Ranking antibody variants against a bacterial DUF5615 domain-containing protein

The target is a bacterial DUF5615 domain-containing protein: MKIWVDAQLPPTLASWLTETFGLEASALRDLGLRDAQDMEIFGAARAENVVIITKDSDFIDLVCRLGSPPQILWLTCGNVTNRNLRKLLMATLPNALEQLQQGEMIVEITNTP

The starting antibody Fv, numbered sequentially along each chain: VH: QVQLQESGPGLVKPSETLSLTCTVSGFSITENIWHWVRQAPGKGLEWLGVILGGGNTRYNTPFTSRLTISVDTSKNQFSLKLSSVTAADTAVYYCARTYSGAFDHWGQGTLVTVSS VL: EIVLTQSPDFQSVTPKEKVTITCRASQSISSFLHWYQQKPDQSPKLLIKHISTLESGIPSRFSGSGSGTDFTLTINSLEAEDAATYYCQQHDWFSDTFGQGTKLEIK

Modelled complex:
Amino acid sequence: MKIWVDAQLPPTLASWLTETFGLEASALRDLGLRDAQDMEIFGAARAENVVIITKDSDFIDLVCRLGSPPQILWLTCGNVTNRNLRKLLMATLPNALEQLQQGEMIVEITNTP
Amino acid sequence: QVQLQESGPGLVKPSETLSLTCTVSGFSITENIWHWVRQAPGKGLEWLGVILGGGNTRYNTPFTSRLTISVDTSKNQFSLKLSSVTAADTAVYYCARTYSGAFDHWGQGTLVTVSS
Amino acid sequence: EIVLTQSPDFQSVTPKEKVTITCRASQSISSFLHWYQQKPDQSPKLLIKHISTLESGIPSRFSGSGSGTDFTLTINSLEAEDAATYYCQQHDWFSDTFGQGTKLEIK
Repeated sequence: MKIWVDAQLPPTLASWLTETFGLEASALRDLGLRDAQDMEIFGAARAENVVIITKDSDFIDLVCRLGSPPQILWLTCGNVTNRNLRKLLMATLPNALEQLQQGEMIVEITNTP
Repeated sequence: QVQLQESGPGLVKPSETLSLTCTVSGFSITENIWHWVRQAPGKGLEWLGVILGGGNTRYNTPFTSRLTISVDTSKNQFSLKLSSVTAADTAVYYCARTYSGAFDHWGQGTLVTVSS
Repeated sequence: EIVLTQSPDFQSVTPKEKVTITCRASQSISSFLHWYQQKPDQSPKLLIKHISTLESGIPSRFSGSGSGTDFTLTINSLEAEDAATYYCQQHDWFSDTFGQGTKLEIK
């Protein structure tokens, strides 16, 4: 499972996912896609069959219209510190990864019950 | 200064539950990823399962019905319970931490013998 | 499930010689392949992480290489203290797998 981290997320999140979880994760800026339009990112992600981690609903709209791949891990937790984001992911990411592995097109992570 | 230390009974009767505890110092239990690995006498290493500091677990497929891994954040400990043991469960049991997918810290190991 | 097969299972080696141990995966794996040394009655010790990165404090005579399904641990000038069992390990978020081990003994 390859994971791409959207540019609006903390710049260190991809390295933290790799270092903490042992996941194959890359930041969009390290792929040369930092300033790319959402459709260009979506097309590249489809070609690589990746999971995009994003807060942006525009990728949700694209997947709903064009289908998977890519798959979307959608963060709806609002503005949180990097520390609190890491705590949230430590608690929620295992179940989210299982849903993505089972073929879910969109998996939402939120801090609301 | 990081230490992982296994504790628990060294002898368990067949059909009973094997129970071990790993005491952790030098790391926060809630911010790390913890594993149990075992090694039967003269055999290789066998991964049993993982628990995240938040309590989420994954178990190796052969053990999903018998294995429970849990965390006690107040004691900075995590534990293993393996039910319905047989002689095939006789092994040295290690607790360990992973970082970047590598097992960089191991306990000393504790031998558990399953015998009548 | 990824199966790791090491070769050889056992090797008797002479000090100062070059030793090569192989690890073959049943399917292609990424950079999450690691090597461990285990001496009798001791816990495993991480030698090499991510195919080729030496862990801190590990002698430079140890090296790792490979990609895809084929990986190698090399000891360039064997020392007597290198007599041990060596394991490869792959990390997949959904499971971890160890090779069966390679035992090195000194002639």

All structures and binding changes described here are computational predictions that no measurement has confirmed.

The first candidate changes heavy-chain glutamate 31 to alanine and asparagine 32 to valine, and is a poorer predicted binder than the start. Both original CDR-H1 residues graze target Met90, and Glu31 also brushes target Arg83. The variant cannot be placed reliably, and such faint contacts do not explain the loss.

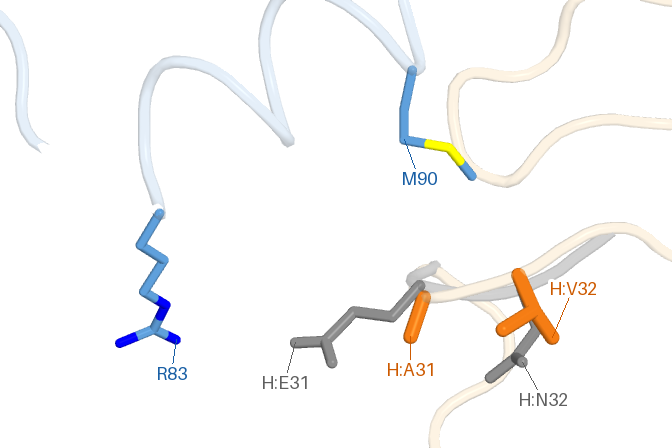
Heavy-chain glutamate 31 to alanine and asparagine 32 to valine, overlaid on the earlier pose, with old side chains gray, new ones orange, and target Arg83 and Met90 blue. Throughout, dashed lines are the polar contacts of just the one model drawn; the discussion ignores those that don't recur across predictions.

Pairing heavy-chain glycine 101 to serine with light-chain phenylalanine 32 to tyrosine gives a predicted loss. In CDR-L1, Phe32 rests against target Thr18, Gly22 and Leu23, while Gly101 in CDR-H3 just reaches Gly22. Both substitutions add a hydroxyl where room may be scarce, but no dependable pose confirms crowding.

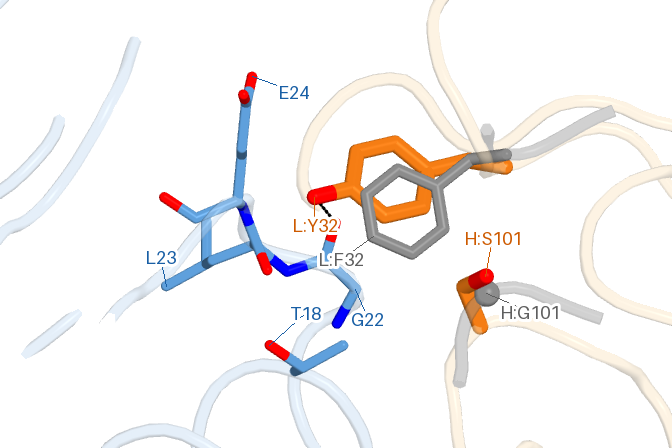
Light-chain phenylalanine 32 to tyrosine and heavy-chain glycine 101 to serine, near target Thr18, Gly22, Leu23 and Glu24.

Heavy-chain glycine 53 to methionine scores below the start. This CDR-H2 glycine skims target Met90. The methionine's placement is uncertain, but its long side chain may not fit, or the loop may need glycine's flexible backbone.

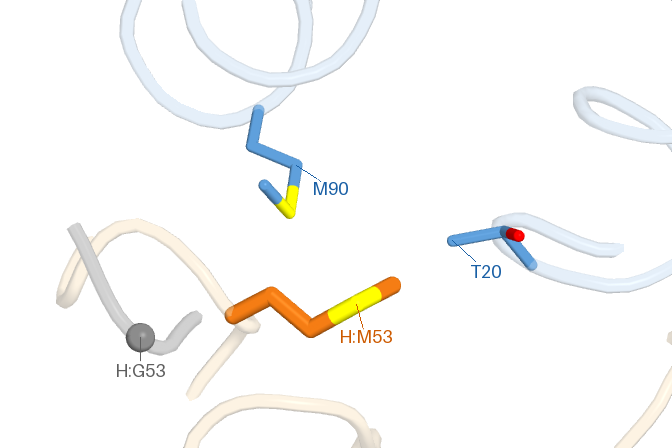
Heavy-chain glycine 53 to methionine, beside target Thr20 and Met90.

Changing heavy-chain arginine 58 to serine and serine 100 to arginine is predicted to weaken binding. Arg58 in CDR-H2 forms a salt bridge with target Glu98, and Ser100 in CDR-H3 hydrogen-bonds to the backbone of target Glu19. The new contacts are unresolved. Serine cannot preserve the charge pair, and arginine may be too bulky beside Glu19, so either substitution could be responsible.

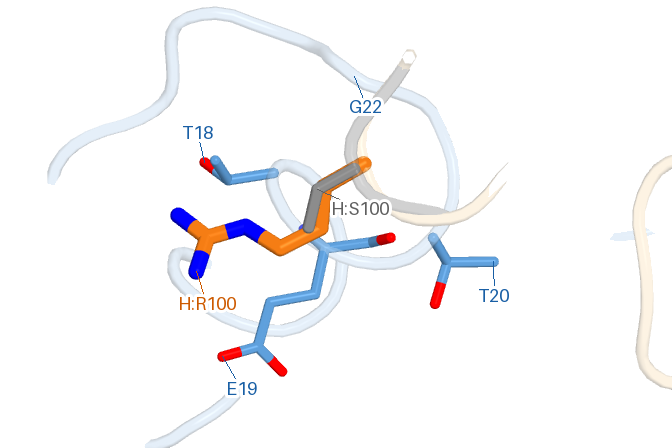
Heavy-chain serine 100 to arginine, overlaid on the earlier pose near target Thr18, Glu19, Thr20 and Gly22.

With heavy-chain asparagine 56 to leucine, the antibody is a poorer predicted binder. The CDR-H2 asparagine hydrogen-bonds to the backbone of target Ala91 and leans on target Pro94. No clear pose emerges for leucine, which is similar in size but lacks the amide, suggesting that polarity matters here.

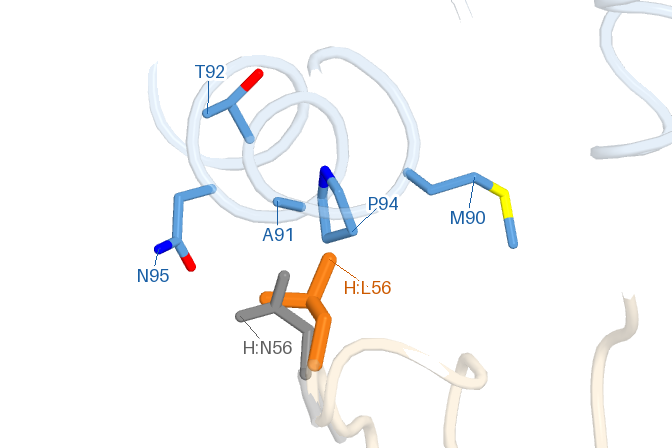
Heavy-chain asparagine 56 to leucine, overlaid on the earlier pose near target Ala91, Pro94 and Asn95.

Light-chain tryptophan 93 to tyrosine brings a predicted loss. In CDR-L3, the tryptophan covers a hydrophobic patch formed by target Phe21, Leu23, Pro94 and Leu97. The model does not settle where tyrosine would sit, though its hydroxyl may be poorly suited to this nonpolar surface.

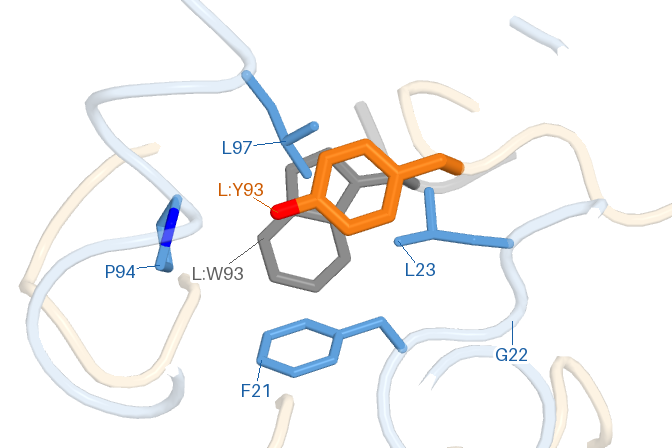
Light-chain tryptophan 93 to tyrosine, with target Phe21, Leu23, Pro94 and Leu97.

A candidate combining heavy-chain serine 100 to asparagine and light-chain phenylalanine 94 to tyrosine scores below the start. Phe94 in CDR-L3 lies against target Met1, Leu97 and Gln101, and Ser100 fits closely against target Glu19. A buried hydroxyl or a crowded amide could be costly, but neither is tested alone and the variant's pose is uncertain.

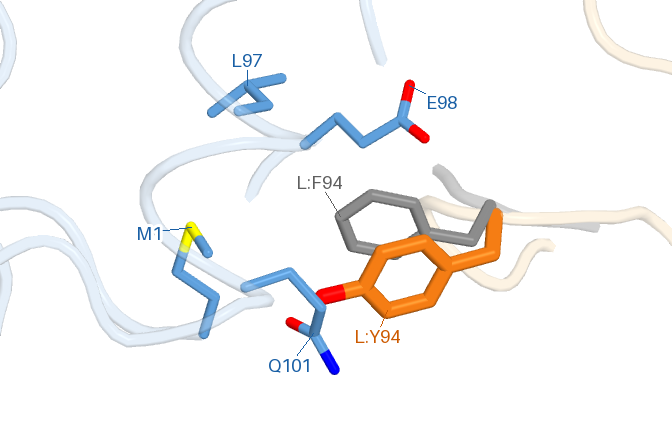
Light-chain phenylalanine 94 to tyrosine, overlaid on the earlier pose near target Met1, Leu97, Glu98 and Gln101.

On its own, heavy-chain glycine 101 to serine is predicted to weaken binding, so the start remains the running best. Glycine only brushes target Gly22, and the serine variant has no reliable pose; perhaps even a small side chain disturbs the loop's fit. Serine alone could therefore account for the earlier paired loss, leaving the effect of light-chain Tyr32 unknown.

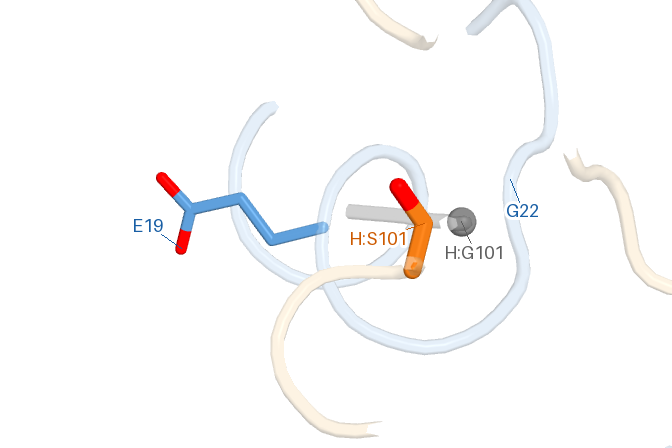
Heavy-chain glycine 101 to serine, beside target Glu19 and Gly22.

Heavy-chain isoleucine 33 to valine yields a large predicted gain and becomes the running best. In CDR-H1, isoleucine contacts target Thr20 and Phe21, whereas valine, one carbon smaller, keeps only Thr20. The contacts alone do not explain the gain. One possibility is that trimming the side chain relieves crowding against the target helix while preserving its branched, hydrophobic character.

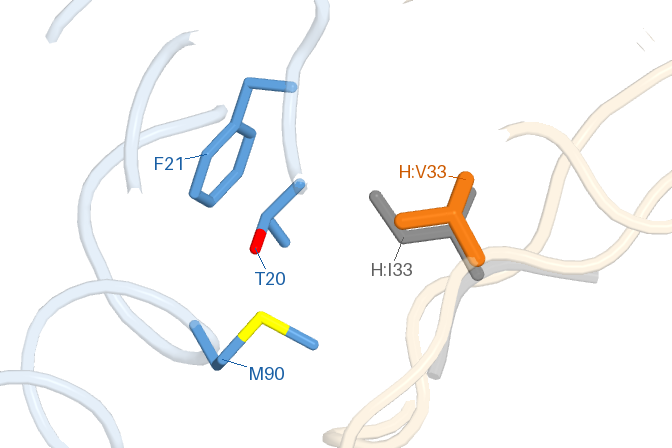
Heavy-chain isoleucine 33 to valine, with target Thr20, Phe21 and Met90.

Adding heavy-chain asparagine 32 to arginine and light-chain tryptophan 93 to methionine makes a better predicted binder, and both are carried forward. Arg32 keeps the faint contact with target Met90 and also grazes target Glu19 and Thr20. The flexible Met93 retains target Leu97 but trades Phe21, Leu23 and Pro94 for Met1 and Gln101.

Hydrogen bonds appear from heavy-chain Arg58 to target Asn95 and from light-chain His91 to the backbone of target Gly22. Heavy-chain Val33 switches from target Thr20 to Phe21, which heavy-chain Leu52 leaves, and light-chain Phe94 loses target Gln101. The gain may reflect this wider repacking and cannot be assigned to either substitution.

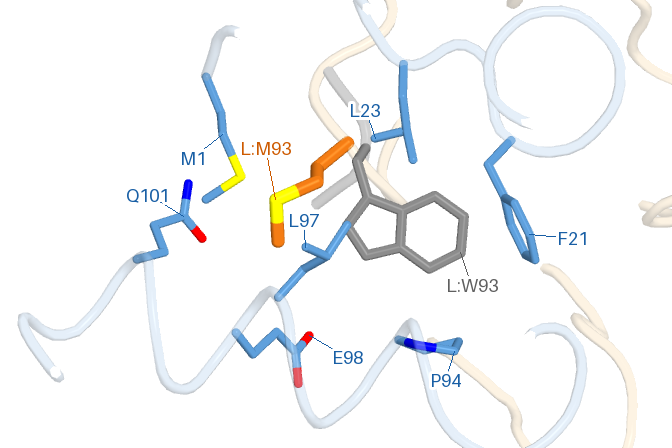
Light-chain tryptophan 93 to methionine, among target Met1, Phe21, Leu23, Pro94, Leu97 and Gln101.

Light-chain methionine 93 to phenylalanine scores about level with the running best, which stays unchanged. The ring keeps target Leu97 and meets Leu23 in place of Met1 and Gln101, while heavy-chain Arg58 loses its hydrogen bond to target Asn95. The two hydrophobic side chains appear to offer comparable fits.

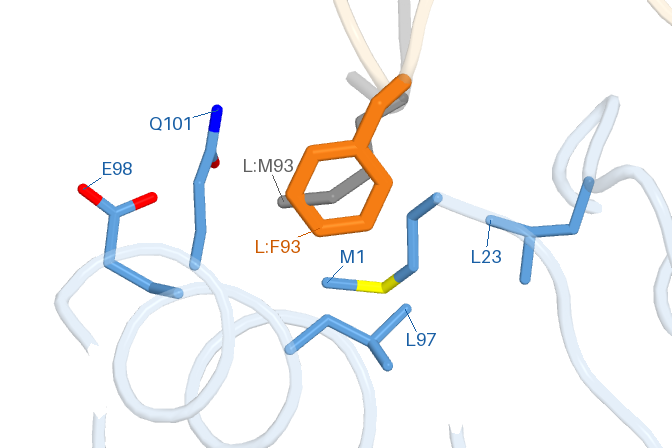
Light-chain methionine 93 to phenylalanine, near target Met1, Leu23, Leu97 and Gln101.

Heavy-chain threonine 98 to leucine, together with light-chain methionine 93 to phenylalanine, is predicted to strengthen binding and becomes the running best. In CDR-H3, Thr98 hardly reaches target Glu19, whereas Leu98 settles against target Phe21. Phe93 now contacts target Met1, Leu97, Glu98 and Gln101. Heavy-chain Arg32 gains a hydrogen bond to target Thr20, although heavy-chain Asn56, Arg58 and Tyr99 lose theirs to target Ala91, Asn95 and Glu19, respectively.

Only Leu98 separates this candidate from the previous one, so it makes the difference, at least alongside Phe93. Burying leucine against the target's aromatic ring plausibly outweighs the lost hydrogen bonds.

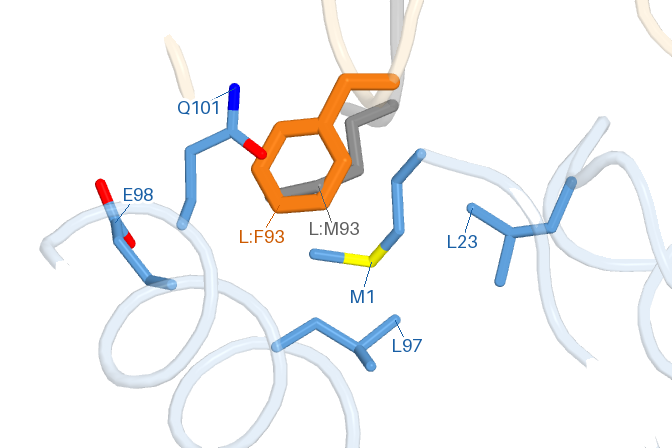
Light-chain methionine 93 to phenylalanine, with target Met1, Leu97, Glu98 and Gln101.

Changing heavy-chain glycine 54 to arginine and tyrosine 99 to phenylalanine causes a large predicted loss. Gly54 in CDR-H2 lightly touches target Met90 and Ala91, and Tyr99 in CDR-H3 lies against target Glu19. The variant has no trustworthy pose. Arginine may crowd the target helix, but the missing tyrosine hydroxyl could also contribute.

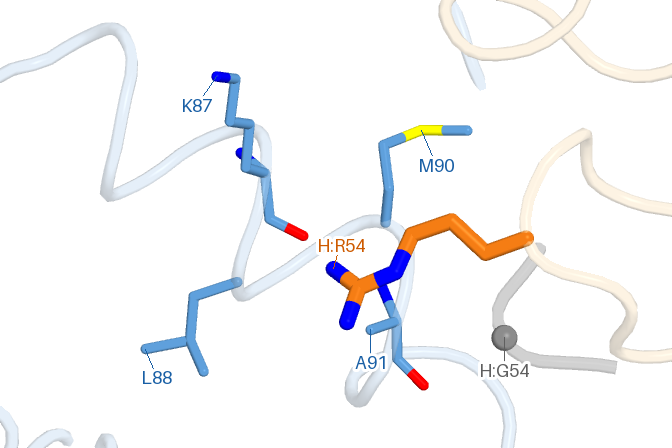
Heavy-chain glycine 54 to arginine, overlaid on the earlier pose near target Lys87, Leu88, Met90 and Ala91.

With heavy-chain leucine 98 to aspartate and glycine 101 to valine, the candidate scores far below the running best. Asp98 gives up target Phe21 and finds no stable partner. Where glycine only skims target Thr18 and Gly22, Val101 presses on Glu19 and Gly22 and forms a backbone hydrogen bond with Glu19.

The antibody shifts, and light-chain Phe93 gains backbone hydrogen bonds to target Phe21 and Gly22. However, heavy-chain Arg32 loses its bond to target Thr20, and heavy-chain Val33 and Tyr99 lose their packing against target Phe21 and Glu19. The new bonds apparently cannot make up for the disrupted heavy-chain fit.

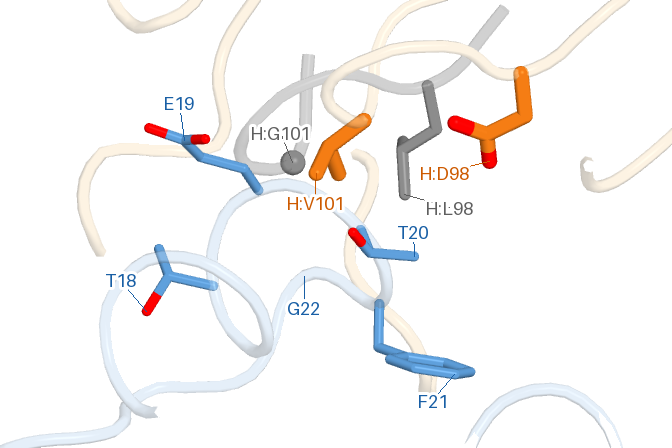
Heavy-chain leucine 98 to aspartate and glycine 101 to valine, along target Thr18 through Gly22.

Heavy-chain arginine 32 to lysine plus glycine 101 to alanine makes a much poorer predicted binder and is not kept. Arg32 forms a salt bridge with target Glu19 and a hydrogen bond to Thr20, whereas lysine merely grazes target Thr20 and Met90. Ala101 presses against target Gly22, and the pose moves. Heavy-chain Val33 leaves target Phe21, light-chain His91 loses its bond to that residue's backbone, and light-chain Phe93 leaves target Met1. Lysine may lack arginine's reach and bonding geometry, or alanine's methyl may displace the loop.

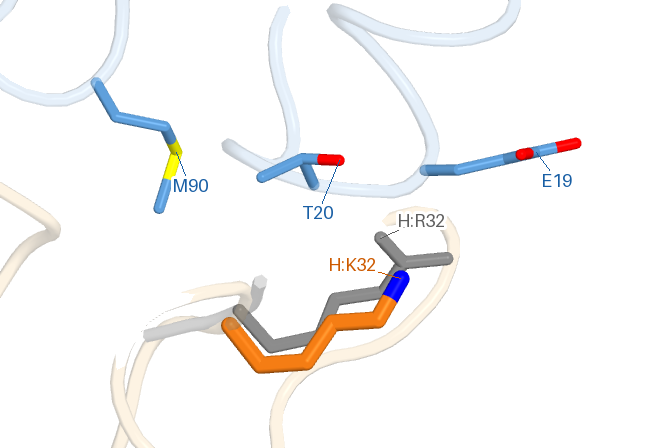
Heavy-chain arginine 32 to lysine, beside target Glu19, Thr20 and Met90.

The best design overall carries heavy-chain Arg32, Val33 and Leu98 with light-chain Phe93. It has a confidently modelled interface and is a far better predicted binder than the start: VH: QVQLQESGPGLVKPSETLSLTCTVSGFSITERVWHWVRQAPGKGLEWLGVILGGGNTRYNTPFTSRLTISVDTSKNQFSLKLSSVTAADTAVYYCARLYSGAFDHWGQGTLVTVSS VL: EIVLTQSPDFQSVTPKEKVTITCRASQSISSFLHWYQQKPDQSPKLLIKHISTLESGIPSRFSGSGSGTDFTLTINSLEAEDAATYYCQQHDFFSDTFGQGTKLEIK

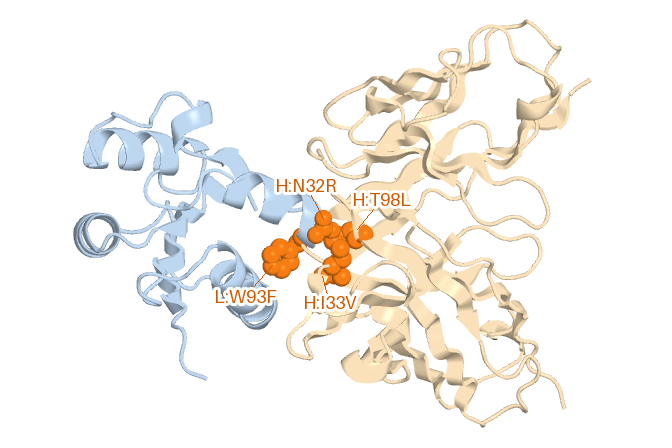
The final complex, with the target pale blue, the antibody pale orange and side chains that differ from the start as orange spheres.

The predictions favor well-fitted hydrophobic side chains around target Phe21: a compact valine at heavy-chain 33 and leucine at heavy-chain 98, joined by light-chain Phe94. Near target Met1 and Leu97, light-chain 93 accommodates phenylalanine or methionine. Heavy-chain Leu52 and light-chain Phe32 extend the packing to target Pro94 and Leu23.

Polar contacts surround this core in the favored design. Target Glu19 meets heavy-chain Arg32 through a salt bridge, Ser100 through the backbone and Tyr99 through packing. Heavy-chain Arg58 pairs with target Glu98, the amide of heavy-chain Asn56 bonds to target Asn95, and light-chain His91 holds the backbone of target Phe21 and Gly22.

The predictions also favor keeping glycine at heavy-chain 53 and 101, and avoiding leucine at heavy-chain 56 and tyrosine at light-chain 93. Evidence from paired substitutions argues more tentatively against bulky residues at heavy-chain 54 and 100, a negative charge at heavy-chain 98, and replacing either salt-bridging arginine.